# A nanobody against a bacterial UPF0033 domain protein

The starting design is a nanobody that rests all three of its binding loops, CDR1 to CDR3, on a bacterial UPF0033 domain-containing protein. Structures and changes in binding are all computed, and none has been checked by experiment.

Target: MLLIYLYVKFYFDKVEFTIPSGLLALIRRVDKETGMADIKPDKVLDVRGLKCPMPLVKVRQSLRNMHSGEVLEIVADDITTKSTFAAYLKHSGDELLELDEAGEEIRYYIRKK

Starting design: QVQLQESGGGLVQAGGSLRLSCAASGRRRSPLRMGWFRKAPGKEREFVAAIRVFFEDPYYADSVKGRFAFSRDNAKNTVYLQMNSLKPEDTAVYYCVAARRVYPNYDDEANYQYWGQGTQVTVSS

Numbering runs sequentially along each chain, with no antibody scheme. In CDR1, Arg28 and Arg29 form salt bridges with the target's Asp100, while Leu32 lies against its Leu96 and Glu98. In CDR2, Phe54 and Phe55 meet a target helix. In CDR3, Arg100 and Arg101 both pair with the target's Glu98. This design is the first lead, and each variant is built on, and compared with, the current lead.

## Around the target's Glu98

Is binding diminished when Leu32 goes to Arg and Arg100 to Lys? Yes, the prediction is weaker, and the variant has no reliable placement. Leu32 offered a nonpolar surface to the target's Leu96, and Arg100 combined its salt bridge with contact to the target's Met36. Either loss could be responsible.

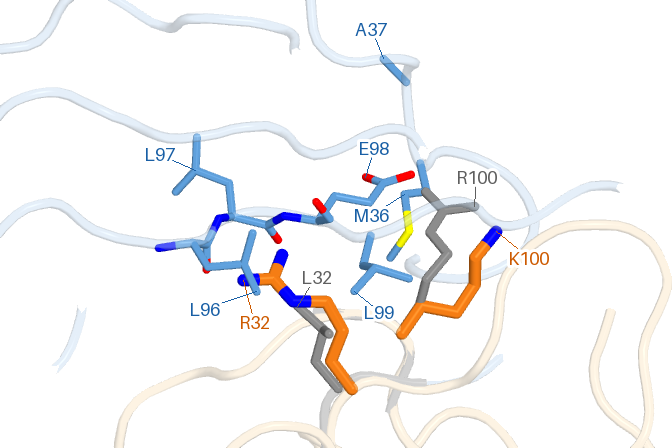
Leu32 to Arg and Arg100 to Lys, overlaid on the earlier pose near the target's Met36, Leu96 and Glu98, with old side chains gray, new ones orange and target residues blue. Throughout, dashed lines are the polar contacts of just the one model drawn; some don't hold up in repeat predictions, and the text doesn't count them.

What's the verdict on Arg101 to Val? Unfavourable, with weaker predicted binding and an uncertain pose. The arginine lies along the target's Met36 and Ile39, hydrogen-bonds to its Ala37 backbone and pairs with its Glu98. A short, uncharged valine can supply neither polar interaction, which probably explains the loss.

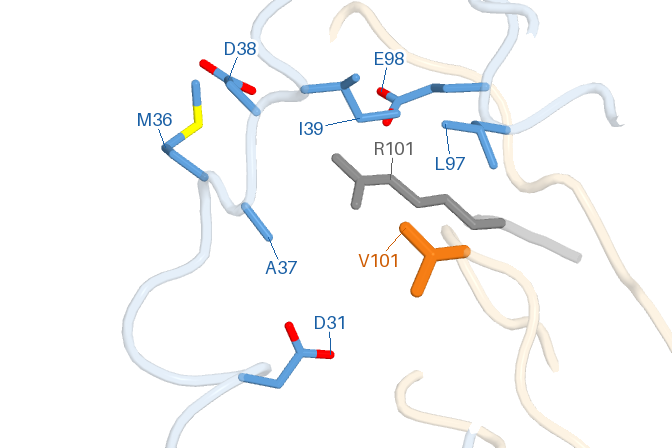
Arg101 to Val, near the target's Met36, Ala37, Ile39 and Glu98.

## CDR2 and the helix

With Phe55 changed to Leu and Asp57 to Glu, which binds more strongly, variant or lead? The variant is predicted to, and both edits are kept. Leu55 retains the target's Ala86 and Lys90, adding a backbone hydrogen bond with the latter, and gives up Leu89, which the binder's Phe54 now reaches. Glu57 grazes the target's Lys90, whereas aspartate made no lasting contact. The two contributions cannot be separated.

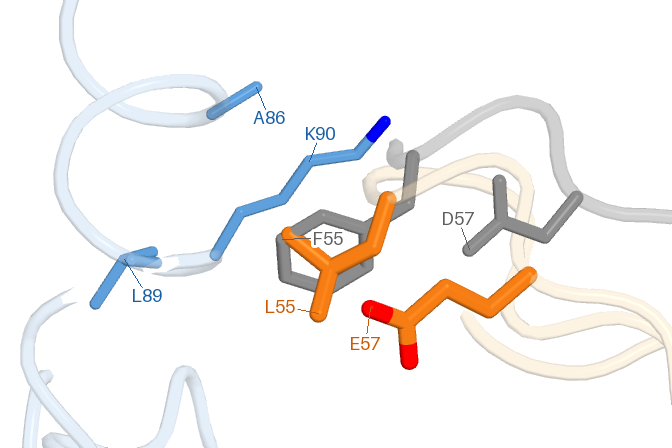
Phe55 to Leu and Asp57 to Glu, beside the target's Ala86, Leu89 and Lys90.

Does binding suffer with Phe54 to Leu and Glu57 to Tyr? Yes, it is modelled as weaker, with no dependable pose. Phe54 sits among the target's Lys82, Phe85, Ala86, Leu89, Leu96, Leu99 and Tyr108, a largely hydrophobic pocket that leucine may underfill. Tyrosine also removes a negative charge near the target's Lys90, so the cause is uncertain.

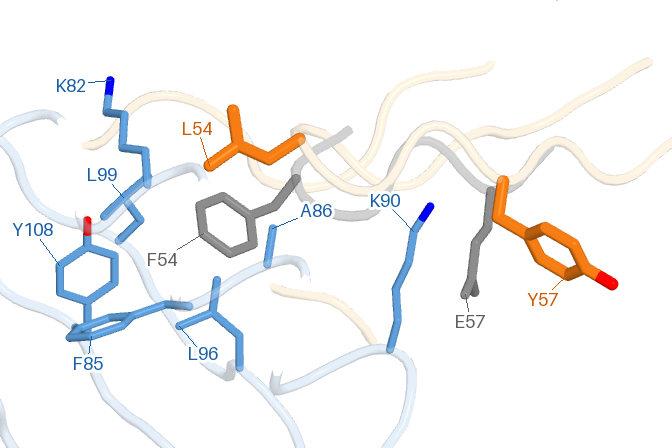
Phe54 to Leu and Glu57 to Tyr, overlaid on the earlier pose near the target's Phe85, Lys90 and Tyr108.

## The acidic rim and the pocket

How do Arg28 to Tyr and Arg29 to His fare? Unfavourably: predicted binding weakens. In the current lead, Arg28 only brushes the target's Glu101, but Arg29 forms salt bridges with its Asp31 and Asp38. Tyr28 skims the target's Asp100 and Ala102, His29 holds nothing steadily, and the binder's Arg100 loses the target's Asp31. Removing positive charge beside this acidic surface is a plausible cause.

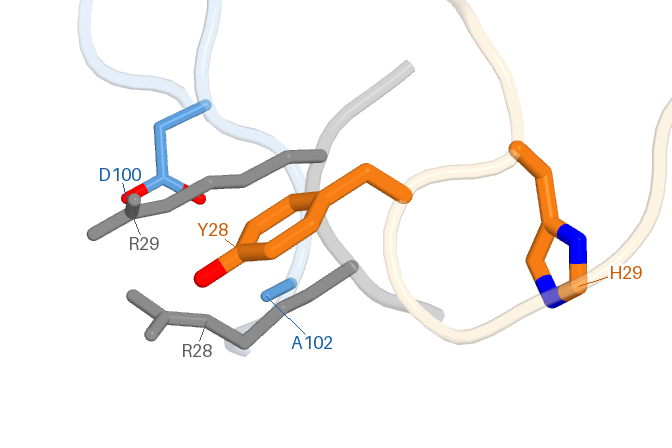
Arg28 to Tyr and Arg29 to His, with the old binder overlaid on the new pose near the target's Asp100 and Ala102.

Set Phe54 to Val against the current lead: which is stronger? The lead, by a wide predicted margin, and the variant cannot be placed with confidence. This edit stands alone, so it points directly to position 54. Valine is hydrophobic but probably too small to span the pocket from the target's helix to its strands.

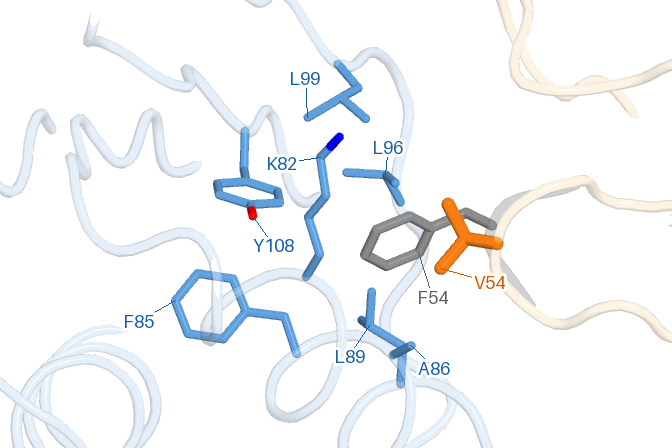
Phe54 to Val, overlaid on the earlier pose among the target's Phe85, Leu89, Leu96 and Tyr108.

Is binding reduced by Arg100 to Lys with Tyr103 to Lys? Yes, sharply in the prediction, and the pose is unresolved. Arg100 bridges the target's Asp31 and Glu98, while Tyr103 just reaches its Met36. Lysine keeps the charge without arginine's broad hydrogen-bonding head, though it has not been tried at position 100 alone.

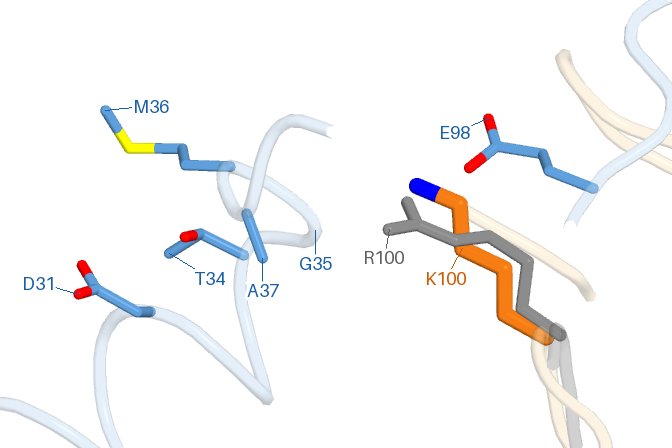
Arg100 to Lys, near the target's Asp31, Met36 and Glu98.

What should we make of Leu55 to Ile with Arg100 to Phe? They are favourable: predicted binding improves, and both join the lead. Ile55 touches the target's Leu89 as well as Ala86 and Lys90, while Phe100 gives up the salt bridges and only skims its Leu97 and Glu98. The pose shifts: the binder's Arg29 loses the target's Asp31, but its Arg33 pairs with the target's Glu95 and its Val102 meets the target's Leu97. These new contacts may outweigh the losses.

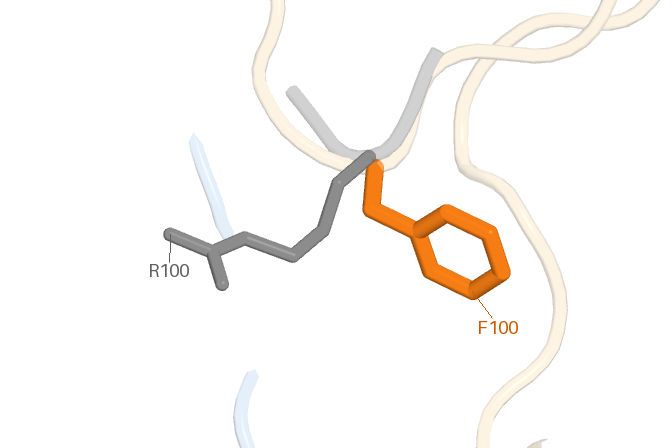
Arg100 to Phe, with the old binder overlaid on the new pose and no target residue close enough to draw.

Which is stronger, the current lead or a variant with Phe54 to Val and Phe100 to Arg? The lead is computed to be far stronger, and the variant finds no convincing pose. Phe100 had little contact to lose, whereas Phe54 still occupied the pocket. The earlier valine result makes position 54 the likelier cause.

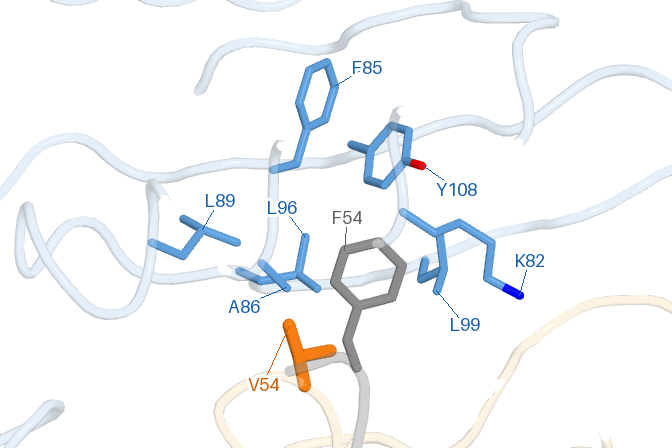
Phe54 to Val, among the target's Phe85, Leu89, Leu99 and Tyr108.

## The helix face and the strand edge

Does binding fall with Ile55 to Leu and Val102 to Asn? Yes, it is predicted to fall steeply, leaving the pose in doubt. Ile55 covered the helix, while Val102 lay against the target's Glu95 and Leu97 and formed a backbone-to-backbone hydrogen bond with the latter. Polar asparagine may suit that strand edge poorly, but either edit could be responsible.

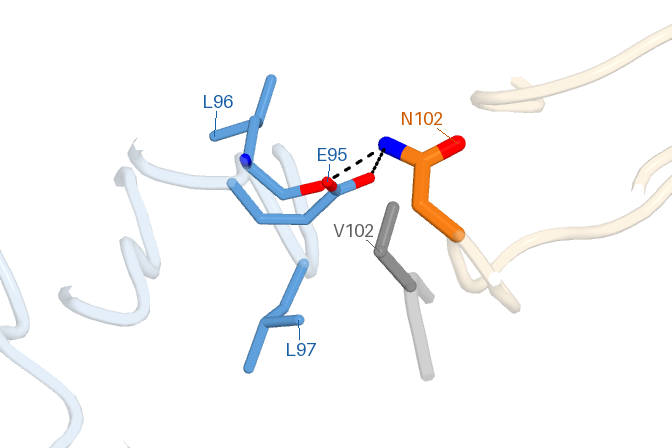
Val102 to Asn, beside the target's Glu95, Leu96 and Leu97.

What's the verdict on Ile55 to Leu alone? Strongly unfavourable, with much weaker modelled binding. Leucine touches the same target residues, Ala86, Leu89 and Lys90, but the binder's Phe54 loses the target's Phe85. In this setting, the different branching may disturb the neighbouring ring. This edit could also account for the previous result without any help from Asn102.

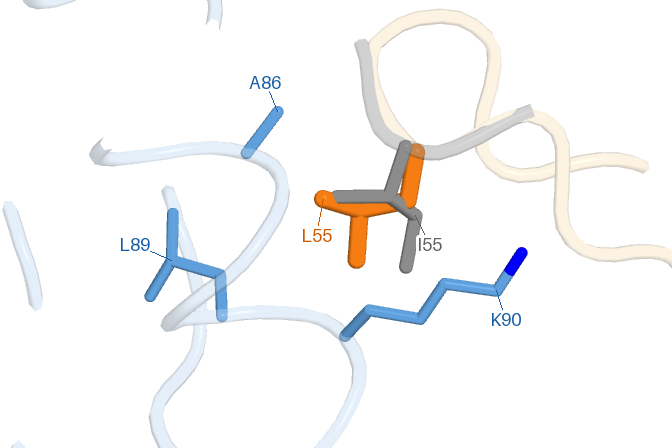
Ile55 to Leu, against the target's Ala86, Leu89 and Lys90.

How does Arg101 to Leu rank against the current lead? The lead is expected to bind far more strongly, and the variant's placement is unreliable. Leucine could in principle touch the target's Ile39, but like valine it cannot replace the bonds to its Ala37 backbone and Glu98.

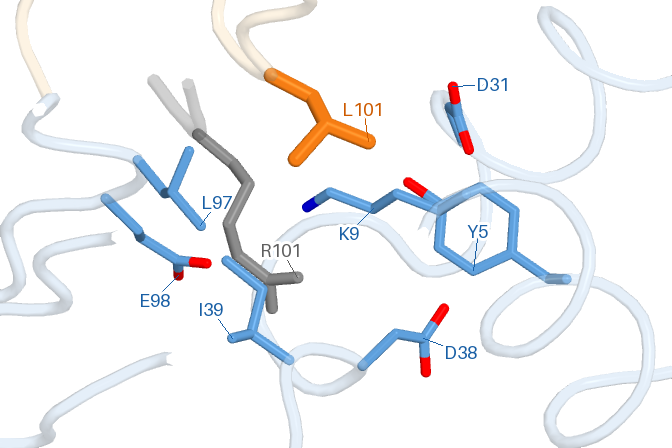
Arg101 to Leu, near the target's Asp38, Ile39 and Glu98.

Is binding diminished by Ile55 to Met with Val102 to Tyr? Yes, greatly in the prediction, and no trustworthy pose emerges. Flexible methionine replaces a compact contact with the helix, and bulky tyrosine may crowd the backbone pairing with the target's Leu97. Neither effect is isolated.

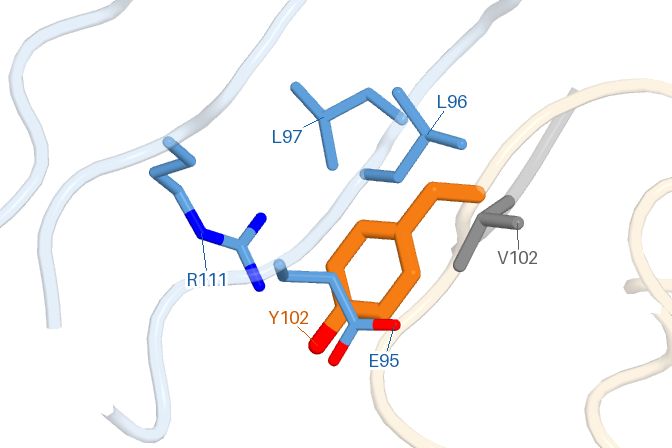
Val102 to Tyr, overlaid on the earlier pose beside the target's Glu95, Leu97 and Arg111.

How does Pro58 to Ile fare? Favourably: computed binding improves, and Ile58 is carried forward. Neither residue makes steady contact with the target, so direct contacts do not explain the gain. The pose shifts, perhaps because removing proline lets CDR2 settle differently.

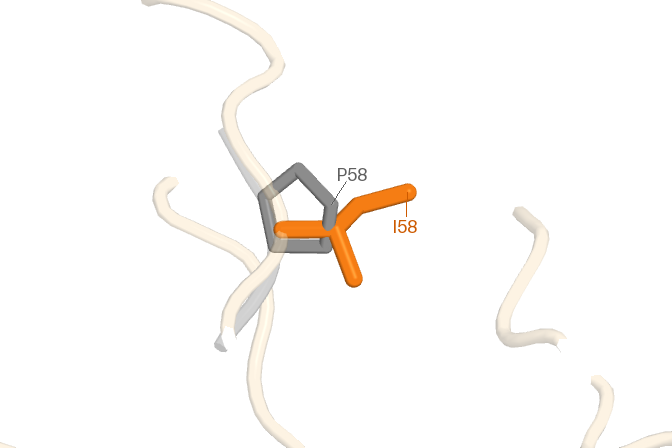
Pro58 to Ile, with no target residue close enough to draw.

With Ile58 in place, which is stronger, Ile55 to Leu or the current lead? The lead, by a large predicted margin. Both side chains touch the target's Ala86, Leu89 and Lys90, so the contacts leave the difference unexplained.

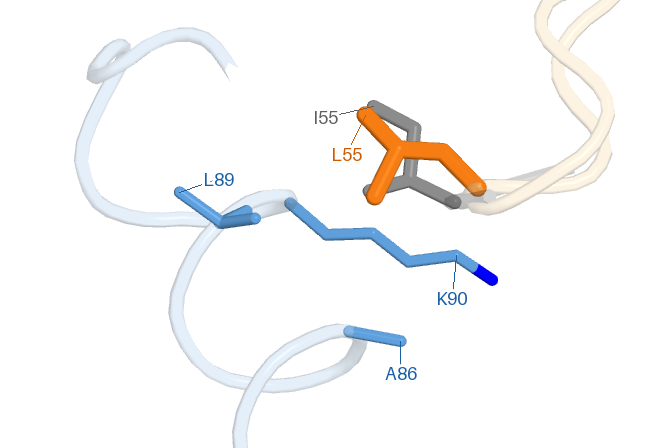
Ile55 to Leu, beside the target's Ala86, Leu89 and Lys90.

## CDR3 and CDR1 along the strand

Do Arg101 to Trp and Tyr103 to Ser weaken binding? Yes, considerably, according to the prediction. In a shifted pose, Trp101 leans on the target's Lys32 and Met36, without arginine's bonds to its Ala37 and Glu98. Position 103 has no steady contact before or after, so the lost arginine is the likelier explanation.

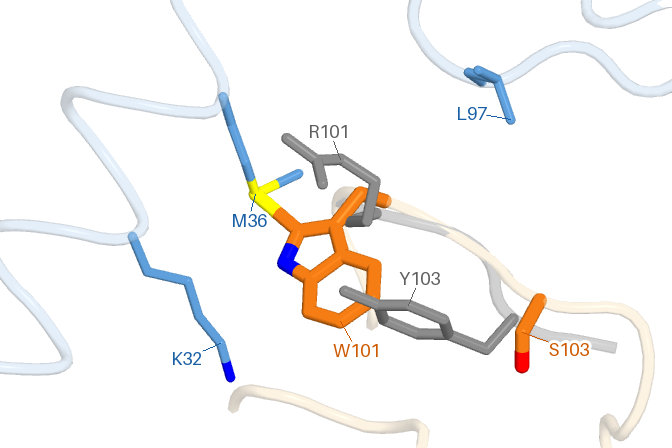
Arg101 to Trp and Tyr103 to Ser, with the old binder overlaid on the new pose near the target's Lys32, Met36 and Leu97.

What's the verdict on Phe100 to Arg by itself? Favourable: predicted binding improves, and the arginine stays. Like phenylalanine, it only grazes the target's Leu97 and Glu98, though its charge may suit the acidic surroundings. In CDR1, Arg28 gains a salt bridge with the target's Asp100 and Leu32 reaches the target's Leu99, while Arg29 loses a hydrogen bond to that leucine's backbone.

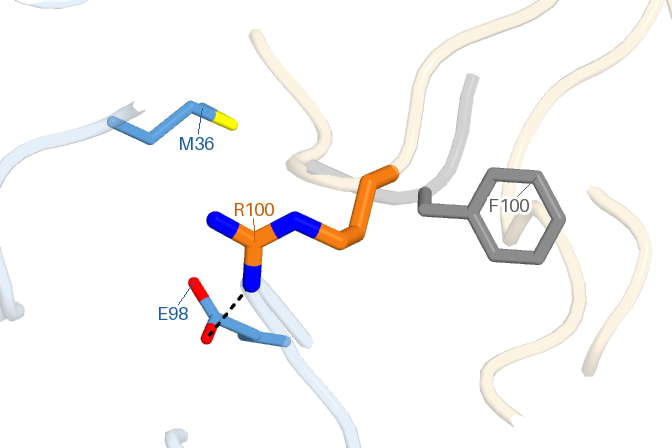
Phe100 to Arg, near the target's Met36 and Glu98.

Rank Pro31 to Leu with Ile55 to Leu against the current lead: which is stronger? The variant, as modelled, and both edits are kept. Position 31 makes no steady contact either way, and Leu55 lets go of the target's Leu89. The binder's Ser30 gains contact with the target's Leu99 and its Tyr114 with the target's Glu33, while its Arg28 loses the salt bridge. Since Ile55 to Leu alone fared badly twice, its effect seems to depend on context, perhaps a freer CDR1 or the restored Arg100.

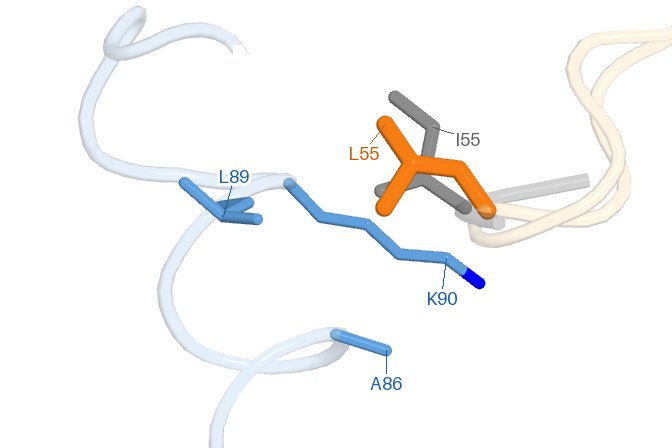
Ile55 to Leu, next to the target's Ala86, Leu89 and Lys90.

Is binding diminished by Leu32 to Val? Yes, it is predicted to weaken, and the lead stands. The shorter side chain keeps the target's Glu98 but no longer reaches its Leu96 or Leu99. The binder's Arg33, Leu55 and Arg100 also lose the target's Glu95, Lys90 and Met36 respectively, suggesting that Leu32 helps seat the whole interface.

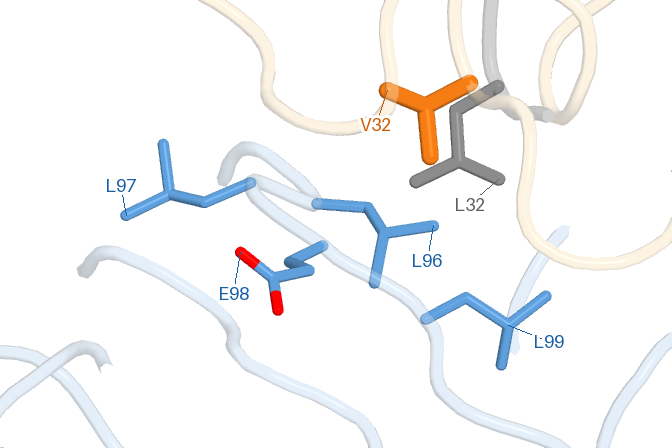
Leu32 to Val, beside the target's Leu96, Glu98 and Leu99.

## The whole interface

The best design overall differs from the start by Pro31 to Leu, Phe55 to Leu, Asp57 to Glu and Pro58 to Ile. It is predicted to bind far better than the start, with a confidently modelled interface.

Final design: QVQLQESGGGLVQAGGSLRLSCAASGRRRSLLRMGWFRKAPGKEREFVAAIRVFLEEIYYADSVKGRFAFSRDNAKNTVYLQMNSLKPEDTAVYYCVAARRVYPNYDDEANYQYWGQGTQVTVSS

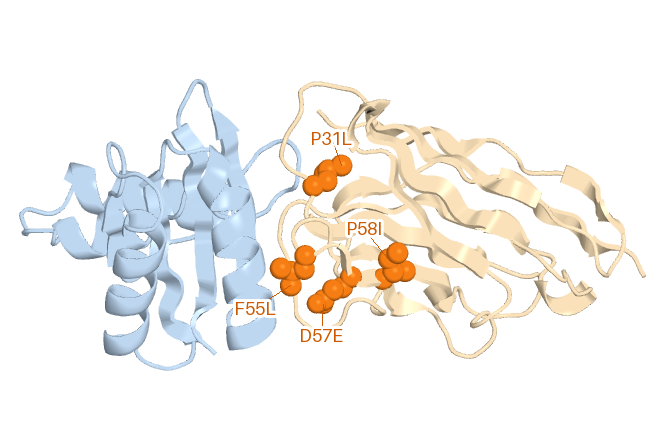
The final complex, with the target pale blue, the binder pale orange and side chains that differ from the start as orange spheres.

What does this target want from a binder? The predictions favor a large aromatic ring at binder position 54, filling the pocket between helix and strands, and a leucine at 32, long enough to reach the target's Leu96 and Leu99. They favor arginine at 101, joining the target's Ala37 backbone to its Glu98. Further positive charge complements the acidic surface: in the final model, the binder's Arg100 pairs with the target's Asp31 and Glu98, and its Arg33 and Arg52 with the target's Glu95.

Binder position 55 takes a branched aliphatic side chain against the helix, with leucine or isoleucine preferred according to context. Val102 fits the strand edge, although no variant tests it alone. Replacing loop prolines outside the contact surface can help, most clearly at 58. The predictions argue against shrinking Phe54 or Leu32, trading Arg101 for a hydrophobic residue, or removing both Arg28 and Arg29.